# Fitting a minibinder to the helix and strand edge of a Roadblock/LAMTOR2 domain

An exposed β-strand offers backbone hydrogen bonds that water can satisfy perfectly well, and a greasy helix surface offers packing only to a partner of matching shape. This site, on a bacterial Roadblock/LAMTOR2 domain-containing protein, presents both, with charged side chains along their borders. A binder has to accommodate all of it in a single pose.

The target sequence: MAKLDQLIREIQTELGADFLYMEVVGSDGLSIAGANLTSLDVAAVAARLTMVVKLAGKVADKLNLGEVEENLITVDKGYSLMHELGDGSYFVVLGLARDAALGVARMLMKDYSEQLWDAIPR

The starting minibinder, 93 residues long: GVDDVEDVHEEVAELAGINESRFNPGDVRFREREWEDEDGDERIRIILYFVDDDDDEDEALYAYVFDSNGGKVKVHIHVFSSPEALEDFVAAQ

Predicted structure:
């Protein structure tokens, strides 16, 4: 838990003003660690986004498209980037400002995904 | 393939029902593009989107864009407040 919190703070620092929230979420939709700079109920957001990830996975499987490595949701106020960790039992939900550089966020998810996975108590 | 896309209506409705939605299979639409990119890689784009043909003006509308490249998929979900905005988006794809 302490290591996971440290990794989240590193990502927050790298993203600066683009960072809105981050949650590490189990497949049951429950957040185990995070940081939230908004007034949103991010736990409720994470639970809803778990359903999105599941739907996207099922559609990709049914259509034989391949492995889903990323889900991105675009809204008026920003983005939510979802990135699977390890065997898919956990994922990151990363909330980003509307003007965020998505390339940087994607790079950070790629660079940190193994460390985040290893830091999950299990 | 294309035929597989048409078979997913009932499965999508079933999955959406798990999440409290009263999802009508007839409200699900699919579009597919296949092409070869500049590097010679086979690309597939599927757009799954939801039309509201019966009711609730305040409900958000969604389009899921699946971009497949070499067996790796990126999904981009777009949210709309009106059927017109959704239709314009889909037509532009």
């Amino acid at each position: 838990m302490a290591k996971l919190d440290q990794l989240i703070r590193e990502i927050q620092t790298e993203l600066g003003a683009d960072f809105l929230y981050m949650e590490v979420v189990g497949s049951d939709g429950l957040s185990i660690a995070g940081a939230n700079l908004t007034s949103l109920d991010v736990a409720a957001v994470a639970a809803r986004l778990t359903m999105v990830v599941k739907l996207a996975g099922k559609v990709a499987d049914k259509l034989n498209l391949g492995e889903v490595e990323e889900n991105l949701i675009t809204v008026d106020k920003g983005y939510s980037l979802m990135h699977e960790l390890g065997d898919g039992s956990y994922f990151v939900v990363l909330g980003l400002a509307r003007d965020a550089a998505l390339g940087v966020a994607r790079m950070l998810m790629k660079d940190y995904s193994e460390q985040l996975w290893d830091a999950i108590p299990r | 393939g294309v035929d597989d896309v048409e078979d997913v209506h009932e499965e999508v409705a079933e999955l959406a029902g798990i999440n409290e939605s009263r999802f009508n299979p007839g409200d699900v639409r699919f579009r597919e593009r296949e092409w070869e990119d500049e590097d010679g890689d086979e690309r597939i784009r599927i757009i799954l989107y939801f039309v509201d043909d019966d009711d609730d003006e305040d409900e958000a509308l969604y389009a899921y864009v699946f971009d497949s490249n070499g067996g790796k998929v990126k999904v981009h979900i777009h949210v709309f407040s009106s059927p017109e905005a959704l239709e314009d988006f889909v037509a532009a794809q």

The target's helix carries L55, A56, V59 and L63, flanked by K58 and K62, and a loop from N64 to E69 leads into its strand, E70 to T74. The binder lays strand 4 along that loop and strand, while its helix 1 and strands 2 and 3 cover the nonpolar surface.

Each round applies script-chosen swaps to the incumbent, the best design so far. Every structure and binding effect here is inferred by computation, and none has been observed in an experiment.

## Round 1: L15I/F30Y

L15I/F30Y is predicted to be neutral. In binder helix 1, L15 rests against target L55, whereas I15 finds no lasting partner. On strand 1, F30 only grazes target L63, and Y30 makes no consistent contact. Neither lost contact seems essential here, and the incumbent stays.

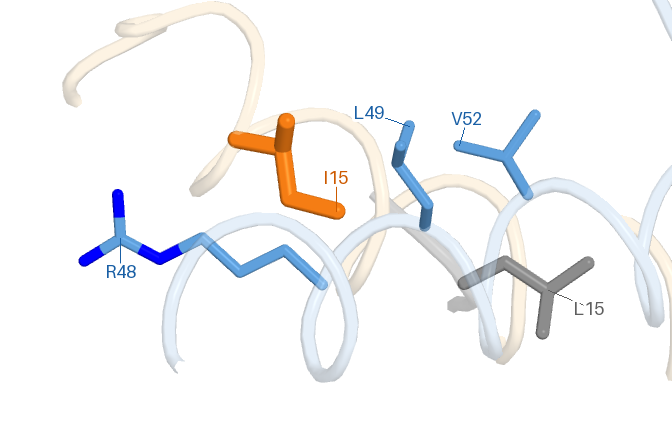
L15I near target R48, L49 and V52, with the old binder laid onto the new pose; in the close-ups, old side chains are gray, new ones orange and target residues blue. Only one of the repeated predictions is pictured each time, with dashes for its possible hydrogen bonds; the text goes by what most predictions agree on, which may be fewer bonds.

## Round 2: Y62D/K72A/V73P/I77K

With Y62D/K72A/V73P/I77K, computed binding goes down sharply, and no reliable pose emerges. Binder V73 normally pairs its backbone with target E67 and E69, and proline has no amide hydrogen to donate. The variant also removes K72's salt bridge to target E67, puts a charge where I77 meets target V52 and I73, and acidifies position 62, near target R48. Several of these could be responsible.

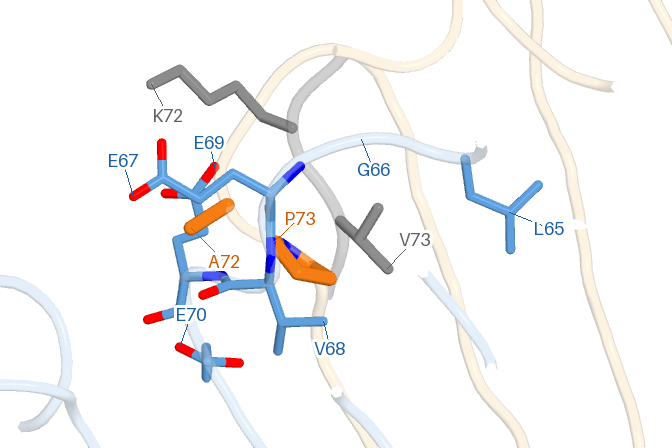
V73P and K72A beside target L65 through E70, with the variant laid onto the earlier design's pose.

## Round 3: G71R/H76L

G71R/H76L scores level with the incumbent and is not adopted. In the binder's loop, R71 keeps the backbone bond to target E67 and adds hydrogen bonds to target N64. On strand 4, L76 still touches target L72 but cannot reproduce histidine's hydrogen bond to target T74. Gain and loss may cancel, or both may be minor.

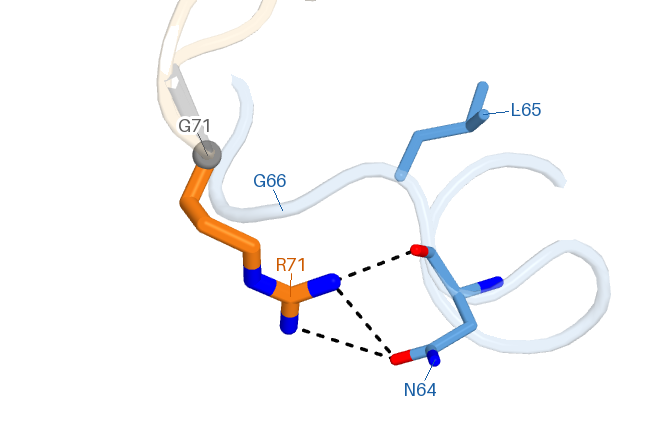
G71R with target N64, L65 and G66.

## Round 4: V73H/K74N

V73H/K74N is predicted to be strongly deleterious, and the complex cannot be placed with confidence. Binder V73 nestles against the target loop from L65 to V68, where a larger, polar ring plausibly fits badly. K74N removes a positive charge near target R106, which might seem helpful, but it also shortens a side chain that lies against target E70.

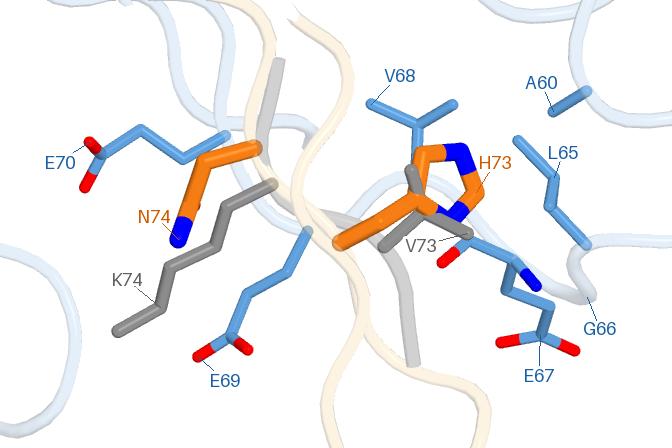
V73H and K74N with target A60 and L65 through E70.

## Round 5: S68A/I77H

S68A/I77H scores above the incumbent and replaces it. On binder strand 3, A68 trades serine's hydrogen bond to the backbone of target L65 for nonpolar contact with that residue. On strand 4, H77 loses isoleucine's contact with target V52, keeps I73, and hydrogen-bonds to target N71. Binder helix 1 also picks up contacts with target L55, V59 and K62. Each new side chain seems to match its neighbour's polarity, though the credit cannot be divided.

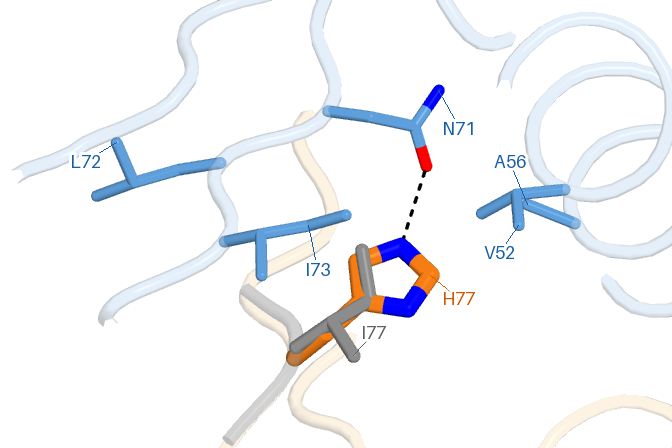
I77H among target V52, A56, N71, L72 and I73.

## Round 6: D4E/V8L/E11K/V75E

Computed binding falls steeply with D4E/V8L/E11K/V75E, leaving no trustworthy pose. Binder E11 forms a salt bridge with target K62 and lies by K58, so lysine there probably meets repulsion. V75E puts a carboxylate where valine touches nonpolar target V68. V8L adds bulk against target V59, K62 and L63, while D4E alters a marginal contact. The charge changes at 11 and 75 are the natural suspects.

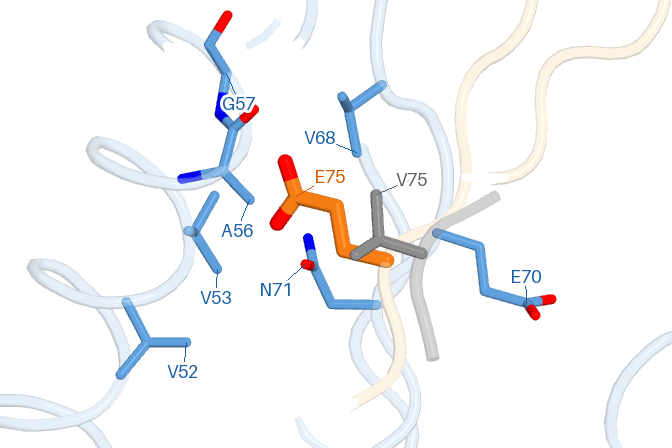
V75E near target V52, A56, V68 and N71, with the variant laid onto the earlier design's pose.

## Round 7: L15F/V73L

L15F/V73L scores far below the incumbent. Binder F15 leaves leucine's partners, target V52 and L55, for V45. L73 keeps its backbone pairing and reaches target A60, but no longer packs against G66 and E67. Binder V8 and E11 lose some of their contacts with the target helix, suggesting that the added bulk shifts helix 1 out of place.

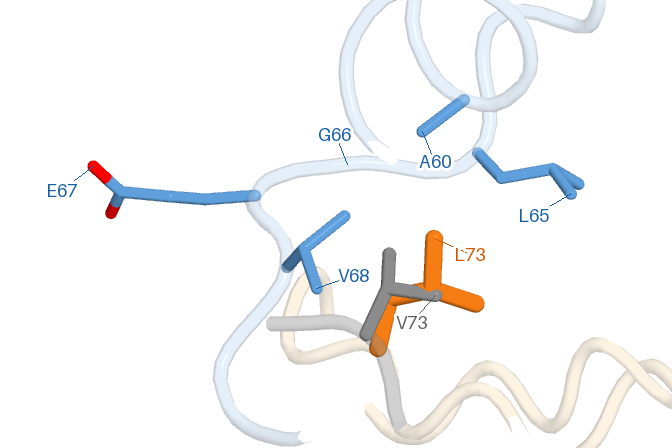
V73L with target A60 and L65 through V68.

## Round 8: D4N/E11D/L15M/H78Q

Computed binding goes up with D4N/E11D/L15M/H78Q, making this the new incumbent. Binder N4 hydrogen-bonds to the backbone of target K62, which aspartate only brushed. D11 packs less widely than glutamate but bridges to target K58 as well as K62. Flexible M15 lies on target L55 and A56, where leucine met V52 and L55, and Q78 gives a previously idle position contact with target T74. Any of these could contribute.

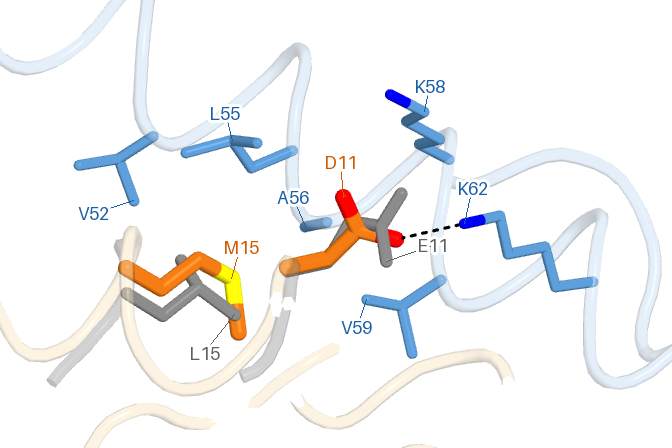
E11D and L15M facing target V52, L55, A56, K58, V59 and K62.

## Round 9: D11M/A68I

D11M/A68I is predicted to be highly deleterious. Binder M11 touches target K58 and V59 but forfeits the salt bridges, and the hydrogen bonds from binder N4 and D7 to target K62 disappear too. I68 meets only target L65, as alanine did, while binder I46 loses target L63. Lost charge pairing and crowding are both plausible causes.

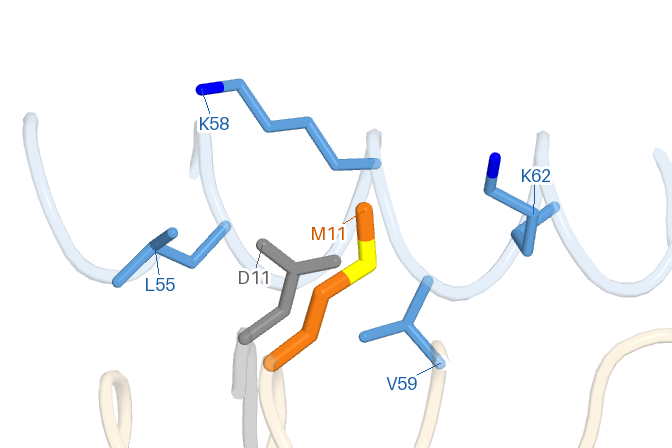
D11M with target L55, K58, V59 and K62.

## Round 10: E14K/V75T

E14K/V75T scores below the incumbent. Binder K14 touches target L55 just as glutamate does, but brings positive charge toward a lysine-bearing helix. T75 keeps valine's backbone pairing and contact with target V68, and adds a hydrogen bond to target N71. Binder H77 loses its own bond to N71, so the new hydroxyl may simply compete for that partner.

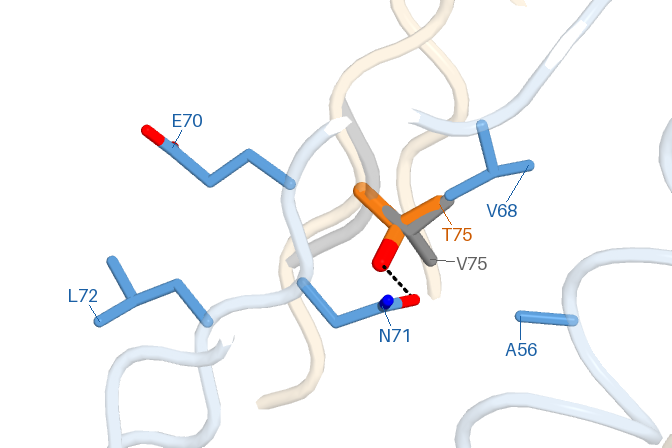
T75, from the V75T swap, with target A56, V68, E70, N71 and L72.

## Round 11: V73S/H77L

Under V73S/H77L, computed binding drops a long way, although both positions keep their backbone pairing. Binder S73 touches only target L65, leaving valine's other loop contacts unfilled. L77 still meets target I73 but cannot hydrogen-bond to N71, and binder F66 loses target A56. Strand pairing apparently needs support from the side chains.

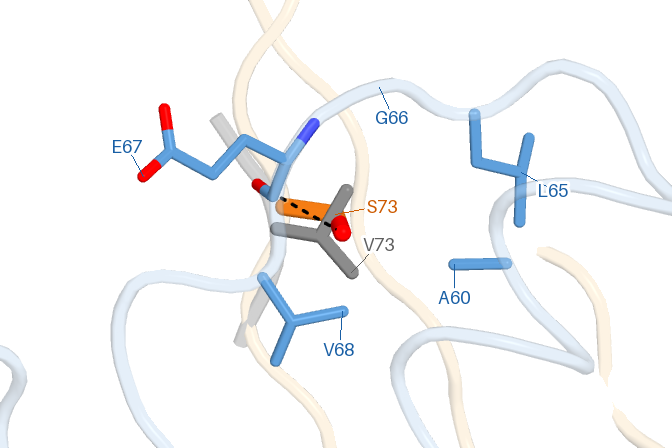
V73S beside target A60 and L65 through V68.

## Round 12: E14K/A68L/G71D/H76R

The predicted effect of E14K/A68L/G71D/H76R is deleterious. Binder K14 and L68 keep their predecessors' partners, target L55 and L65, but I46 loses target L63 and F66 loses target A56, perhaps because position 68 is crowded. D71 retains its backbone bond to target E67 while placing an acid near that acid. R76 stays on target L72 but gives up the hydrogen bond to T74.

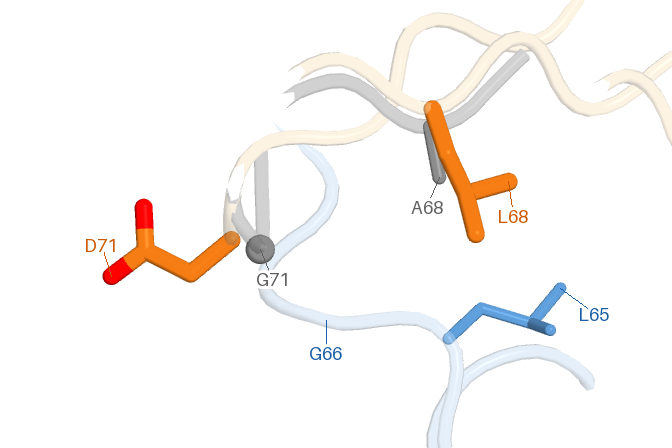
G71D and A68L next to target L65 and G66.

## Round 13: N4W/H76N

Computed binding goes down with N4W/H76N. Binder W4 exchanges the hydrogen bond to target K62's backbone for packing on L63. N76 loses the bond to target T74 and only skims L72 and R106. Since L76 lost that bond without a net penalty in round 3, the weaker packing at 76 or the change at 4 may matter more.

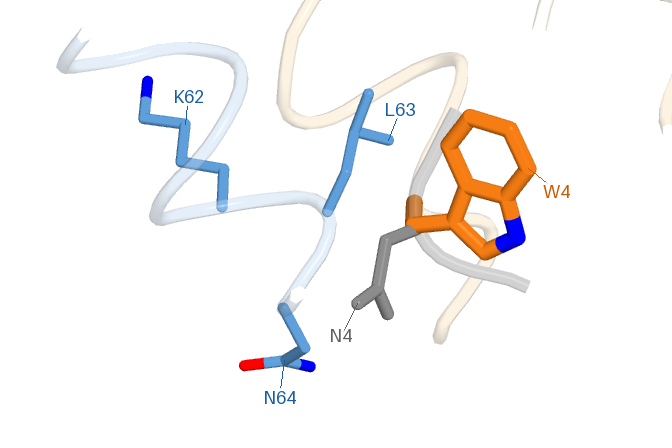
N4W with target K62, L63 and N64.

## Round 14: V75Y/H76T

V75Y/H76T scores well beneath the incumbent, by a large margin. Binder Y75 keeps its backbone pairing but leaves target V68 for A56 and N71, and H77 loses its hold on N71, possibly displaced by the ring. T76 touches target L72 without bonding to T74. New contacts from binder I18 to target R48 and M51 do not compensate.

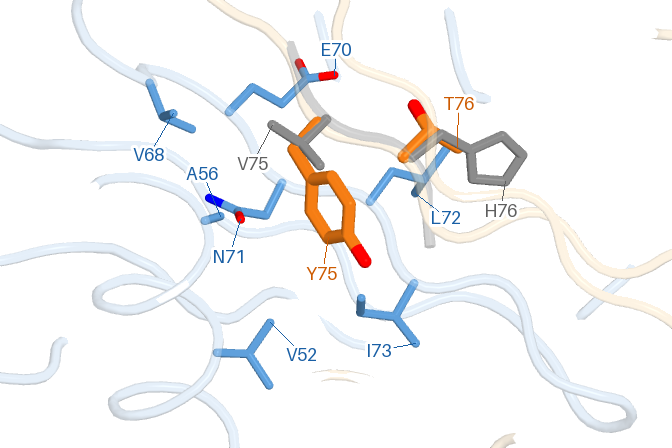
V75Y and H76T with target V52, A56, V68 and E70 through I73.

## Round 15: N4H/E14N/A68V/V79L

N4H/E14N/A68V/V79L is predicted to be deleterious. Binder H4 loses the hydrogen bond to target K62, barely reaching it or L63. N14 and V68 keep contact with target L55 and L65 respectively, and position 79 remains marginal beside target T74. Binder F66 again loses target A56, which may reflect the added bulk at 68.

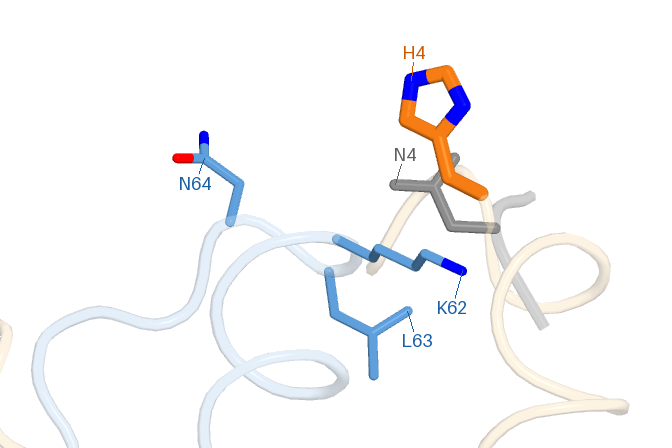
N4H near target K62, L63 and N64.

## Round 16: M15F/K74Q

M15F/K74Q sends computed binding far down. Binder F15 touches target V52 and L55 in place of methionine's L55 and A56. Q74 escapes the like charge of target R106 but loses contact with E69, keeping only E70. These modest contact changes do not fully explain the drop, though a rigid ring at 15 and lost attraction to the target's glutamates could both contribute.

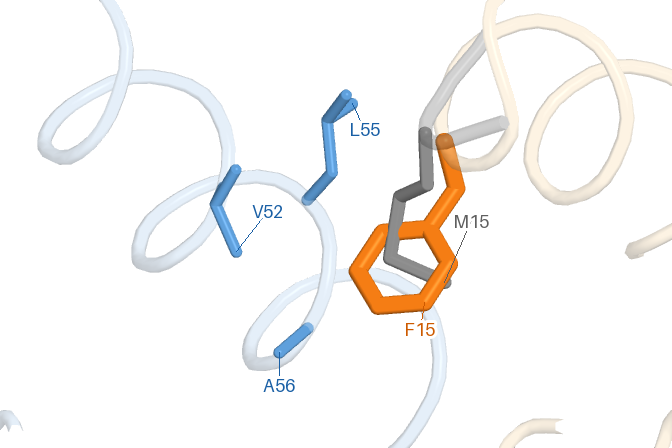
M15F against target V52, L55 and A56.

## Round 17: E32A/D41A

E32A/D41A is predicted to be beneficial and becomes the incumbent. These binder positions, on strands 1 and 2, make no lasting target contact before or after. Binder M15 gains a hydrogen bond through its backbone to target R48, but the contacts do not reveal why. Trimming a very acidic binder's charge may help indirectly.

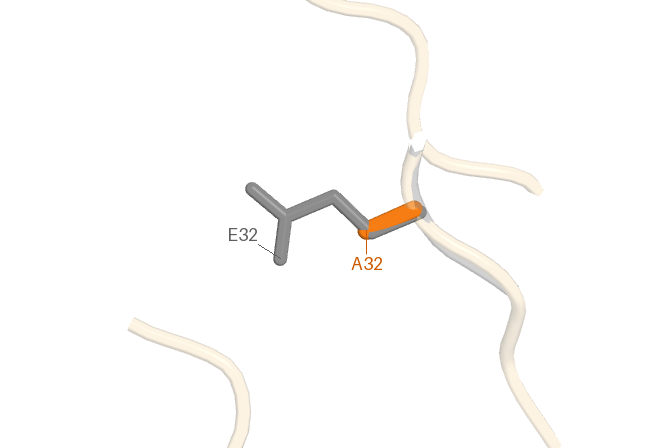
E32A, with no target residue close enough to be drawn.

## The resulting design

The best design overall carries D4N/E11D/L15M/E32A/D41A/S68A/I77H/H78Q. It scores far above the start, and its interface is predicted with confidence.

Its sequence: GVDNVEDVHEDVAEMAGINESRFNPGDVRFRAREWEDEDGAERIRIILYFVDDDDDEDEALYAYVFDANGGKVKVHHQVFSSPEALEDFVAAQ

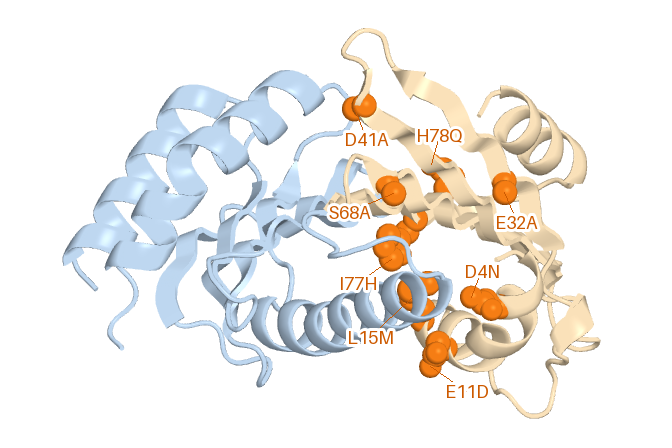
The whole final complex, with the target pale blue, the binder pale orange and side chains that differ from the start shown as orange spheres.

## What this target wants

The predictions favor a binder strand paired with the target from E67 to T74, backed by well-fitted side chains. Because the swaps came in groups, each positional preference is an inference.

On strand 4, keep compact, nonpolar valines at 73 and 75, facing the target loop. Every variant replacing either scores lower, whether the newcomer is bulky, polar, charged or proline. Histidine at 77 supplies a hydrogen bond to target N71, and H76 and Q78 meet target T74. Lysine at 74, beside target E69 and E70, looks worth keeping despite nearby R106.

Over the target's nonpolar patch, binder V8, I44, I46 and F66 cover A56, V59, A60, L63 and L65. Position 68 appears best as alanine, since variants with valine, leucine or isoleucine there all score lower and lose neighbouring contacts.

Along helix 1, the predictions favor asparagine at 4 for the backbone of target K62, aspartate at 11 for target K58 and K62, and flexible methionine at 15 for target L55 and A56. Avoid lysine at 11 or 14 and phenylalanine at 15, and be wary of any added bulk that wins one contact while dislodging another.